The target is a DUF1858 domain-containing protein from a Syntrophomonadaceae bacterium.

Target sequence: MTIITPGMSLLQIVELSPQSEEVFHQYDAEAGCCILCNNLFDSLEEVAKIYSLDLNQILAKLKGLDHTMEG

Starting binder, a minibinder and the first baseline: KSREEIREKMLDFLNRVIKVLERVSDGELDPFLFFLRYVRELLEEGGLDQALEYVEEFERNPGRPARRLARHFFKEIIEIMAQ

A model of the two together, with the target as the first chain:
């Protein structure tokens, strides 16, 4: 159902999985800004590079959204 | 690609972007959201040339939080036109 790859834009990811917005918000503090507000058209891979984030960790959270909120 | 097809693709793109930004914005994107909504209004009235002129003007002076988004938005519009 939720097939998320590093090449997908944040817009594409949020359209496929609205709960992903919460995941990106979790990284806003580390980035120092609202990632979705600034990088909506960037790929997930680009976002990880821009803010020096752990791409694999983000992917794991996006793919396992049910485990994050239980709901 | 016809001008009507370009306008329709631009409208689809705008609606998708506005939908997300309205949800995630906490006010810092108000200038960019106003810009997007105005471009959408121009396109809905059939003013493709006016909309593109406004996009180009905004790209030159997009404001702090929207600068990267505005440049990328402009690239997407060019891609739609080049289709």
């Amino acid at each position: 159902m939720t097939i998320i790859t590093p090449g997908m834009s944040l817009l594409q990811i949020v359209e496929l999985s609205p709960q992903s917005e919460e995941v990106f918000h979790q990284y806003d503090a580390e980035a120092g800004c609202c990632i979705l507000c600034n990088n909506l058209f960037d790929s997930l891979e680009e976002v990880a590079k821009i803010y020096s984030l752990d791409l694999n960790q983000i992917l794991a959270k996006l793919k396992g959204l049910d485990h994050t909120m239980e709901g | 690609k016809s001008r009507e097809e370009i306008r329709e693709k631009m409208l689809d793109f705008l609606n998708r972007v506005i939908k997300v930004l309205e949800r995630v914005s906490d006010g810092e994107l108000d200038p960019f959201l106003f810009f997007l909504r105005y471009v959408r209004e121009l396109l809905e009235e059939g003013g493709l040339d006016q909309a593109l002129e406004y996009v180009e003007e905004f790209e030159r002076n997009p404001g702090r939080p929207a600068r990267r988004l505005a440049r990328h938005f402009f690239k997407e519009i060019i891609e739609i036109m080049a289709q």

Every structure and every binding effect described here is computed, not measured at the bench.

## Design 1: position 27

The first mutation is G to E at position 27, in a loop of the binder. G27 has no lasting contact with the target. What happens when a residue out here gains a long, negatively charged side chain?

Predicted binding is about unchanged, and the baseline, meaning the best design so far, stays as it is. E27 finds no partner on the target either. Elsewhere, the binder's R68 now lies against the target's D42 as well as pairing with its charge, but that brings no visible gain. A side chain that meets nothing on the target probably has little to offer it.

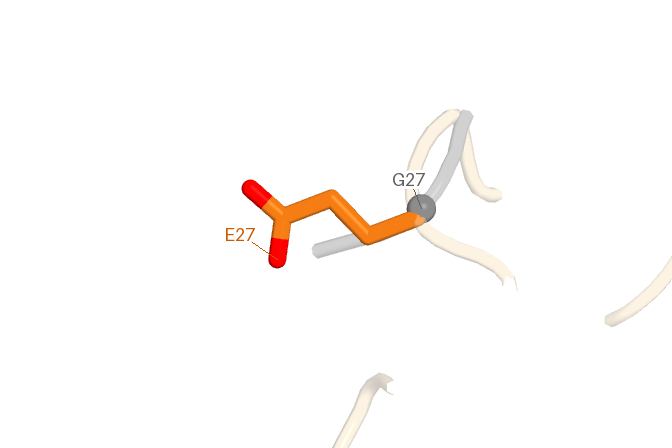
G to E at position 27, with the old side chain in gray and the new one in orange; target residues would be blue, but none is close enough to be drawn. The close-ups each come from a single predicted structure, whose polar contacts are dashed; the text goes by what most predictions agree on, which may be fewer bonds.

## Design 2: position 50

Now Q to E at position 50, on the binder's helix 3. Q50 does not touch the target. The two side chains are almost the same size, but E carries a negative charge. Does that charge matter here?

Predicted binding again hardly moves, and the mutation is not kept. E50 makes no lasting contact with the target, just like Q50. The likely reason is simply distance from the interface.

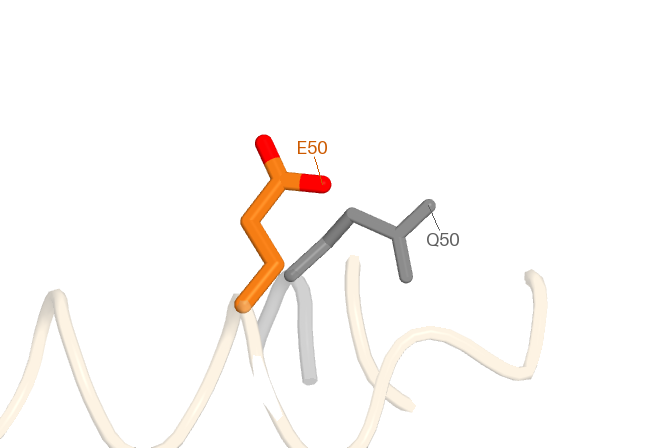
Q to E at position 50, with no target residue close enough to be drawn.

## Design 3: positions 20, 68 and 69

Three mutations arrive together: V to T at position 20, R to K at position 68 and L to A at position 69. In the baseline, V20 on helix 1 lies against the target's L40. On helix 4, R68 forms a salt bridge with the target's D42, and L69 covers the target's N38, L40 and F41. Can slightly more polar, shorter or smaller side chains do the same work?

Predicted binding is weaker, so the baseline keeps V20, R68 and L69. None of the three new side chains is placed with confidence, so their contacts can't be read. Less greasy cover over L40 and F41 may be part of the cost, but the three mutations can't be separated.

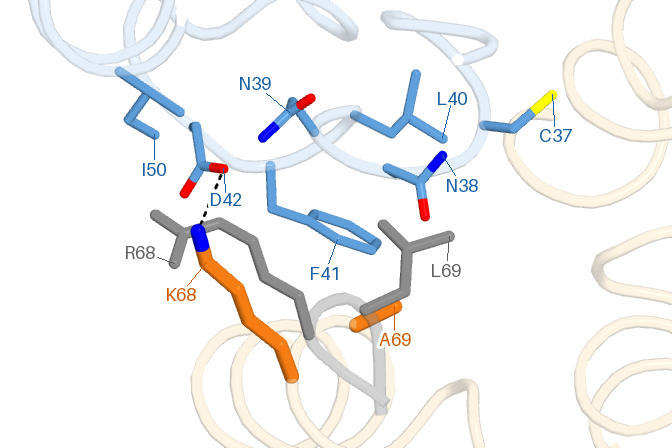
L to A at position 69 and R to K at position 68, near the target's N38, L40, F41 and D42.

## Design 4: positions 29, 69 and 78

Another trio: L to T at position 29, L to Q at position 69 and I to L at position 78. L29, in a loop, rests against the target's C37. L69 covers N38, L40 and F41. I78, further along helix 4, touches nothing on the target. Two greasy contacts are being traded for polar side chains. Is that a good exchange?

Predicted binding is stronger, and all three mutations join the baseline. The side chain of Q69 hydrogen-bonds to the backbone of the target's C37 and lies against N38. T29 and L78 have no lasting contact. The binder's L21 now also reaches C37, and its F32 reaches F41. Hydrogen bonding by Q69 may help, but nothing here shows which of the three mutations brings the gain.

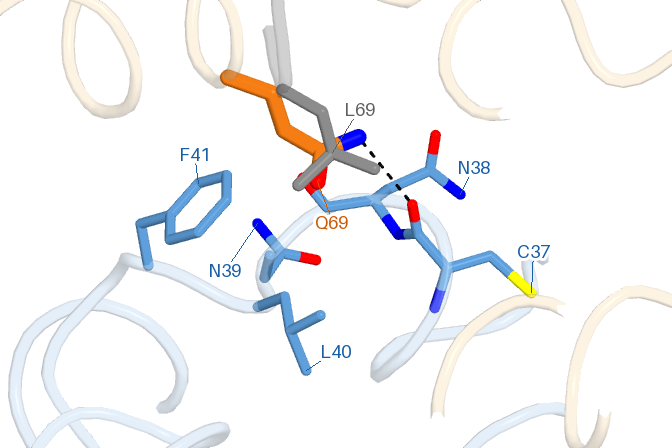
L to Q at position 69, beside the target's C37, N38, L40 and F41.

## Design 5: position 68

R to H at position 68 replaces the arginine that forms a salt bridge with the target's D42. Histidine is shorter, and it is often uncharged at neutral pH. Is a full positive charge needed at this spot?

Predicted binding is about the same, so R68 stays in the baseline. H68 keeps hold of D42 with a hydrogen bond and lies against it too. Perhaps a polar contact with D42 can stand in for the salt bridge.

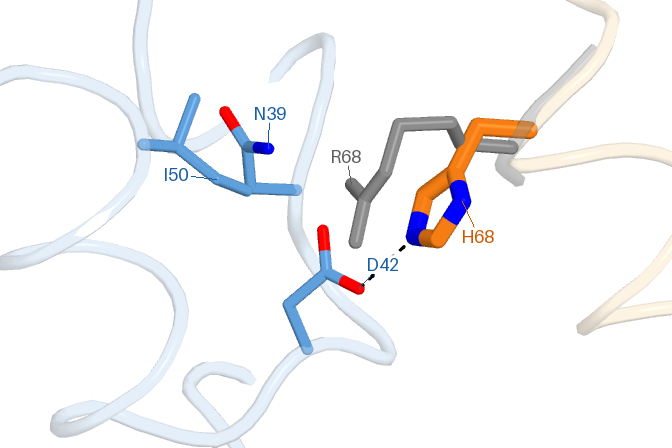
R to H at position 68, near the target's N39, D42 and I50.

## Design 6: position 32

F to Y at position 32 adds a single hydroxyl group to an aromatic ring on helix 2. In the baseline, F32 sits against the target's F41. Will the interface notice one extra polar group?

It does: predicted binding is weaker, and F32 is retained. Y32 has only a marginal contact with F41, and the binder's H72 loses its side-chain hydrogen bond to F41's backbone. The added hydroxyl probably suits this greasy contact less well than a plain ring.

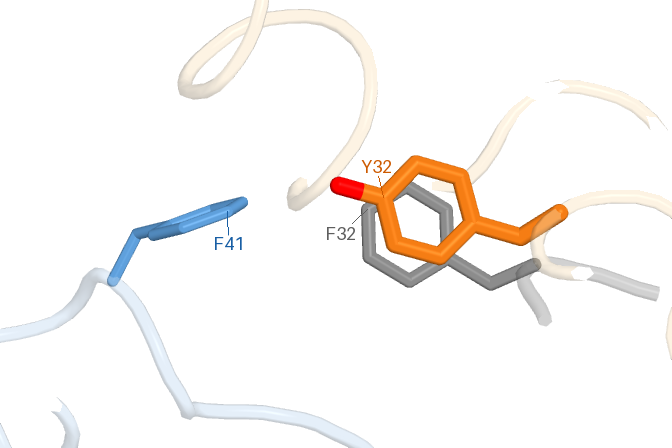
F to Y at position 32, facing the target's F41.

## Design 7: position 25

S25 lies in the loop after helix 1 and makes only a glancing contact with the target's C37. The mutation is S to L, which offers far more greasy surface. Does a fuller contact translate into better binding?

Not noticeably. Predicted binding is about level with the baseline, which keeps S25. L25 does settle firmly against C37, as its size would suggest, yet the added contact earns nothing. The contacts alone don't explain why.

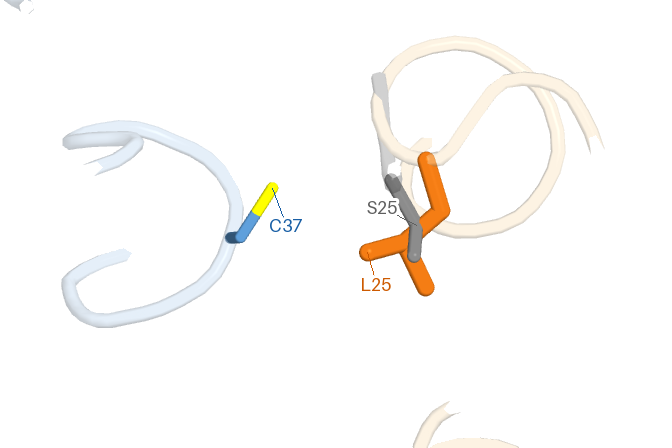
S to L at position 25, beside the target's C37.

## Design 8: position 23

On helix 1, R23 forms a salt bridge with the target's E21. The mutation is R to Y, giving up the charge for a large aromatic ring. Which does E21 prefer?

Predicted binding is weaker, and R23 remains. Y23 still lies against E21, and there are new contacts nearby: the binder's V20 reaches the target's L11, and V24 reaches E21. H72, meanwhile, loses its hydrogen bond to the backbone of F41. The most likely cost is the missing positive charge opposite a negative one.

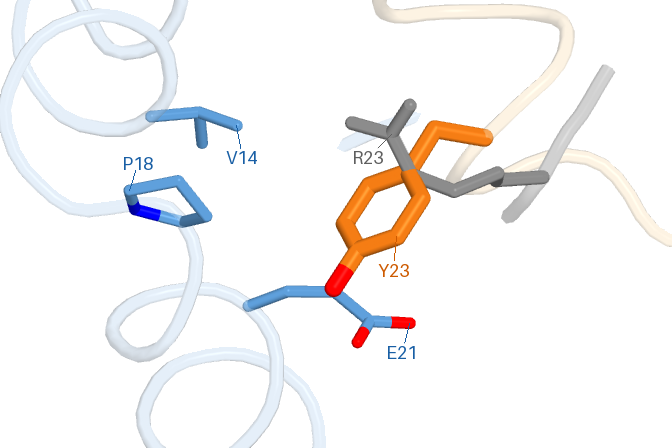
R to Y at position 23, near the target's V14, P18 and E21.

## Design 9: position 20

This time V20 changes alone, from V to E. In the current baseline it nestles between the target's V14 and L40. What would a negatively charged side chain do between two greasy ones?

Predicted binding is far weaker, and V20 stays. E20 isn't placed with confidence, so no new contact can be described. A charge is a poor match for V14 and L40, which offer it no partner, and that is the likely reason for so large a drop.

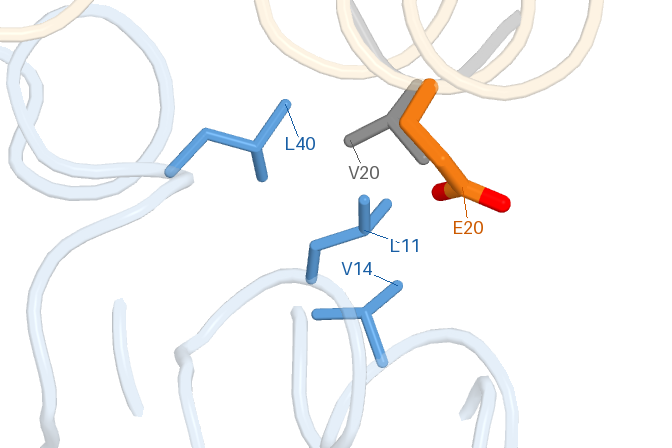
V to E at position 20, near the target's L11, V14 and L40.

## Design 10: position 23 again

Back to R23 and its salt bridge with the target's E21, now with R to P. Proline is small, uncharged and rigid, and this position is within a helix. How does it compare with the arginine?

Predicted binding is weaker, so the arginine is kept once more. P23 touches E21, and V24 gains a contact with it, but L21 lets go of C37 and H72 loses its hydrogen bond to F41's backbone. As with tyrosine, the lost charge pair fits the result, though proline's poor fit in helices could also contribute.

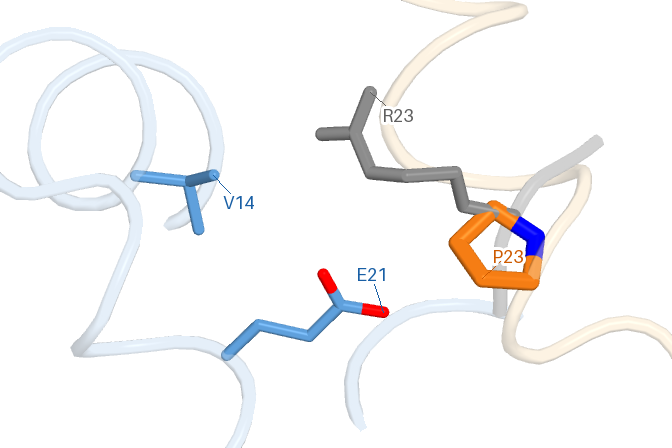
R to P at position 23, near the target's V14 and E21.

## Design 11: position 72

H72, on helix 4, is busy: it lies against the target's F41 and hydrogen-bonds both to that residue's backbone and to D42. The mutation is H to R, a longer side chain with a lasting positive charge. Is it worth disturbing those contacts?

Predicted binding is stronger, and R72 enters the baseline. It still lies against F41, and it forms salt bridges with both D42 and E46. Its charge and reach probably suit this acidic patch of the target better than histidine does.

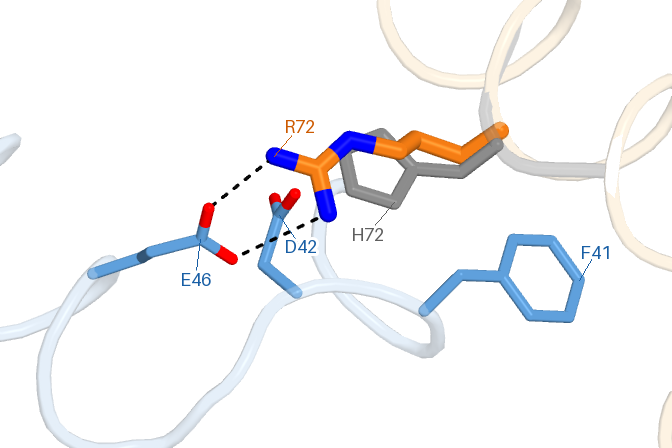
H to R at position 72, near the target's F41, D42 and E46.

## Design 12: position 25 again

S25 still only grazes the target's C37. Here it goes from S to A, losing its hydroxyl group and almost nothing else. Was that hydroxyl doing anything useful?

Predicted binding is about the same, and S25 stays in the baseline. A25 grazes C37 just as the serine did. With so little contact before or after, this position probably has only a small say in binding.

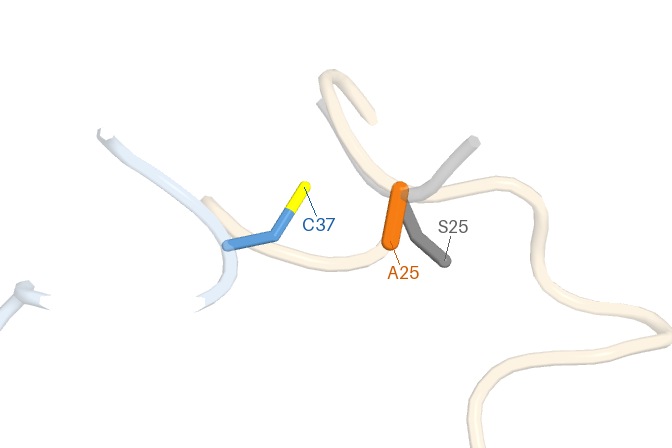
S to A at position 25, beside the target's C37.

## Design 13: position 17

V17, on helix 1, lies against the target's F41. The mutation is V to S, swapping a greasy side chain for a small polar one. How much does F41 depend on this neighbor?

Predicted binding is roughly level with the baseline, which keeps V17. S17 still touches F41, and the binder's F13 gains a contact with the target's L11. Other contacts go: V20 with V14, R72 with F41, and Q69's hydrogen bond to the backbone of L40. Perhaps F41 has enough other binder residues around it to tolerate the change.

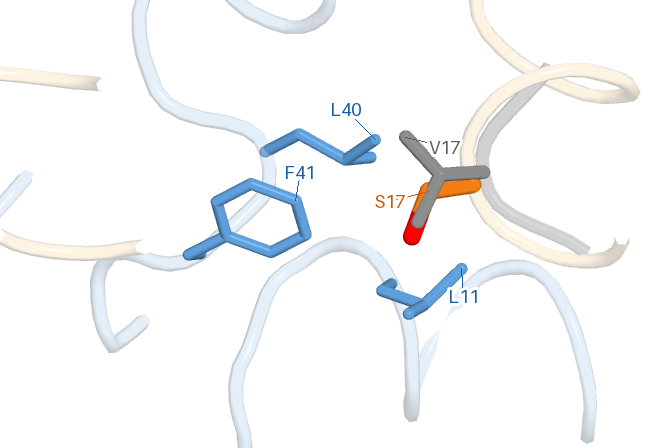
V to S at position 17, near the target's L11, L40 and F41.

## Design 14: position 68 again

R68 and its salt bridge with the target's D42 come up again, this time with R to Y. Tyrosine has no positive charge, but it has a ring and a hydroxyl group. Is that enough?

Predicted binding is about unchanged, and R68 stays. Y68 hydrogen-bonds to D42 and lies against it, much as histidine did, while Q69 loses its hydrogen bond to the backbone of L40. Keeping a polar contact with D42 is a plausible reason that both swaps are tolerated.

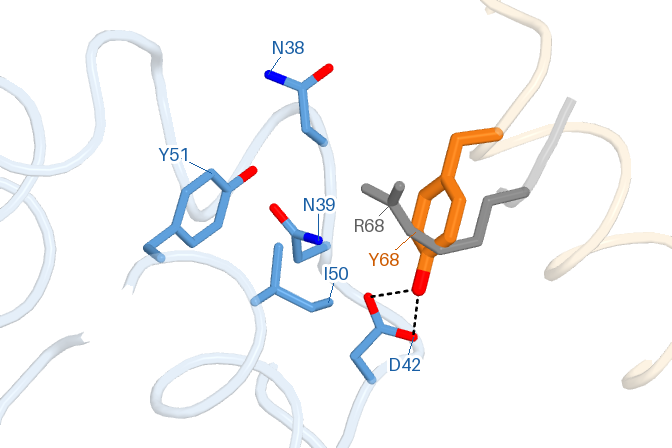
R to Y at position 68, near the target's N38, D42, I50 and Y51.

## Design 15: positions 24, 68 and 69

Three mutations together: V to R at position 24, R to S at position 68 and Q to S at position 69. V24 lies against the target's H25 and L36. R68 holds D42 by a salt bridge. Q69 hydrogen-bonds to the backbone of C37, N39 and L40 and rests on N38 and F41. One charge is added and two long side chains are cut short. Where does the balance fall?

Predicted binding is far weaker, and none of the three is kept. R24 looks well connected, with a hydrogen bond to H25 and a salt bridge to D28, and V17 newly reaches L40. But S68 only brushes N38 and D42, and S69 keeps just one backbone hydrogen bond, to N38, and a contact with F41. The shortened reach on helix 4 may be to blame, but the three effects can't be told apart.

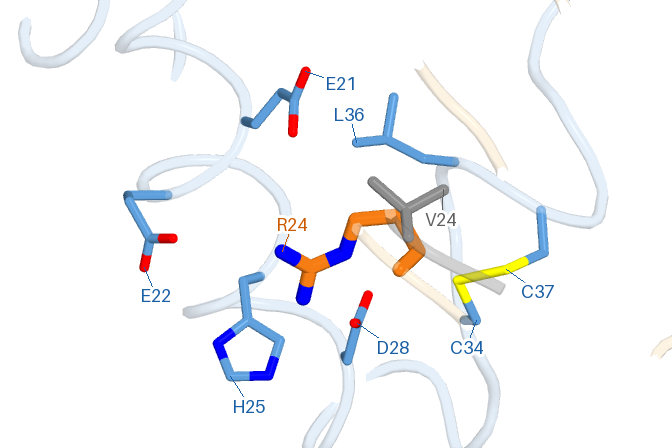
V to R at position 24, near the target's H25, D28, L36 and C37.

## Design 16: position 16

R16, on helix 1, forms a salt bridge with the target's E15. The mutation is R to L, which keeps some bulk but drops the charge. Can greasy contact make up for it?

Predicted binding is weaker, so R16 is retained. L16 touches both L11 and E15 on the target, and Q69 loses its hydrogen bond to L40's backbone. A leucine can't answer E15's negative charge, which is probably what costs it.

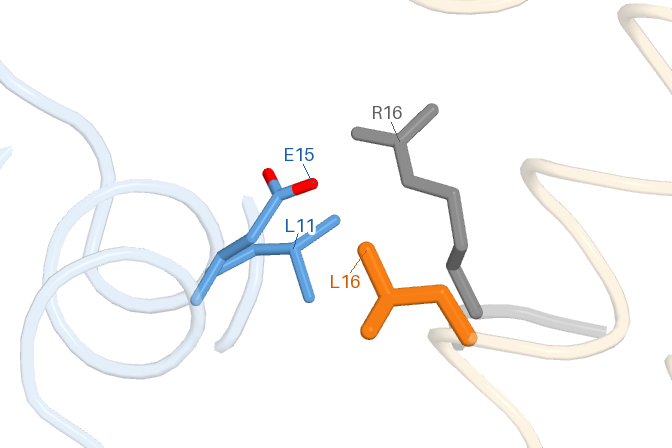
R to L at position 16, near the target's L11 and E15.

## Design 17: position 69 again

The mutation is Q to L at position 69, restoring the starting residue in a baseline that now has T29, R72 and L78. Q69 hydrogen-bonds to the backbone of the target's C37, N39 and L40 and rests on N38 and F41. Are those hydrogen bonds worth more than a greasy side chain?

Apparently not: predicted binding is stronger with leucine, and L69 returns to the baseline. It lies against N38 and F41 without the hydrogen bonds. R68 gains a contact with the target's I50, while L21 loses C37. Leucine's greasy surface is probably a better match for F41.

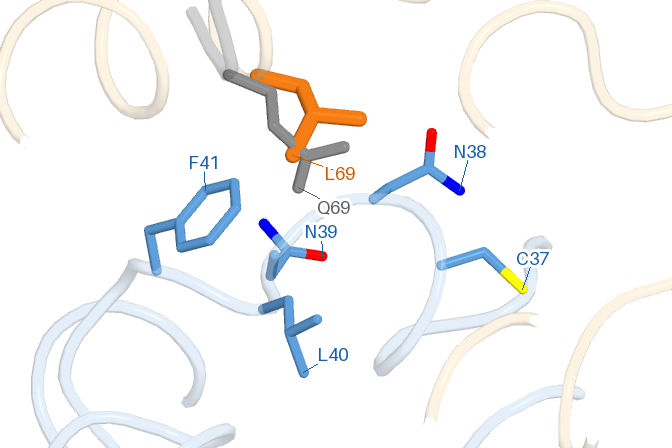
Q to L at position 69, near the target's C37, N38, L40 and F41.

## Design 18: position 1

K to Q at position 1 removes a positive charge from the very start of the binder, where K1 has no lasting contact with the target. Can a mutation this remote register at all?

Predicted binding is stronger, and Q1 joins the baseline. Yet Q1 touches nothing on the target either, and no other contact changes. The contacts offer no explanation, so this gain is best treated with caution.

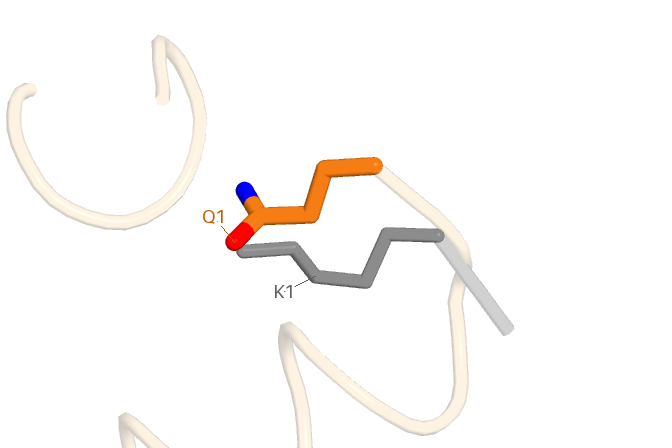
K to Q at position 1, with no target residue close enough to be drawn.

## Design 19: position 73

F73, on helix 4, lies against the target's F41. The mutation is F to L, still greasy but smaller and without the ring. Is any greasy side chain good enough here?

Predicted binding is weaker, and F73 stays. L73 still touches F41, so the contact survives in name. The loss of aromatic surface against another aromatic residue is the likely reason.

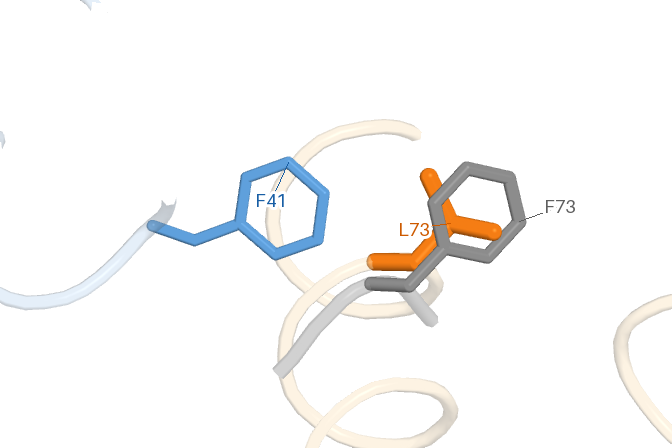
F to L at position 73, facing the target's F41.

## The best design

The last baseline is the best design overall, with predicted binding far stronger than at the start. It differs from the starting binder at four positions: Q1, T29, R72 and L78. Position 69 is back to its original leucine.

Final binder sequence: QSREEIREKMLDFLNRVIKVLERVSDGETDPFLFFLRYVRELLEEGGLDQALEYVEEFERNPGRPARRLARRFFKEILEIMAQ

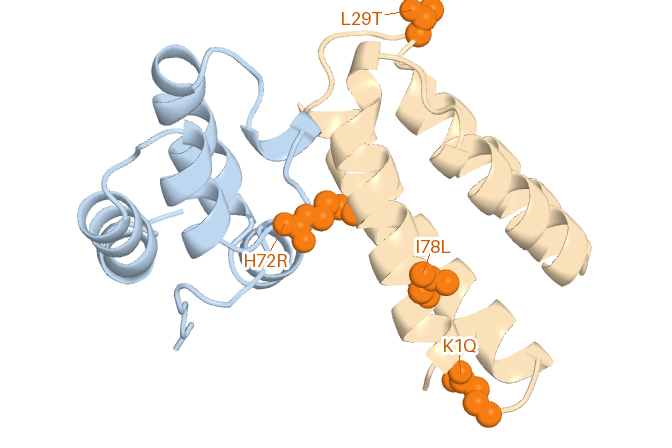
The whole final complex, with the target in pale blue, the binder in pale orange and the side chains that differ from the start as orange spheres.

## What this target wants from a binder

The predictions favor a greasy center with charges around it. The target's F41 is the hub, met in the final model by F13, V17, F32, L69, R72, F73 and E76 of the binder. Positions 32 and 73 favor phenylalanine over the one alternative tried at each. Position 69 favors leucine over glutamine, while position 17 tolerates serine. V20 should stay greasy, since a negative charge there is predicted to be very costly.

Around that center, the target's acidic residues favor positive partners: R16 for E15, R23 for E21, and R72 for D42 and E46. Position 68 is more forgiving. Histidine and tyrosine, which also hydrogen-bond to D42, do about as well as arginine, while lysine and serine appear only in weaker designs that carry other mutations too.

The predictions advise against giving up the charges at positions 16 and 23, or putting a polar group on F32. They give little reason to work on positions 25, 27 and 50. Some doubt remains: the separate roles of T29 and L78 are unknown, arginine at position 24 was tried only alongside other changes, and the gain from Q1 has no visible cause.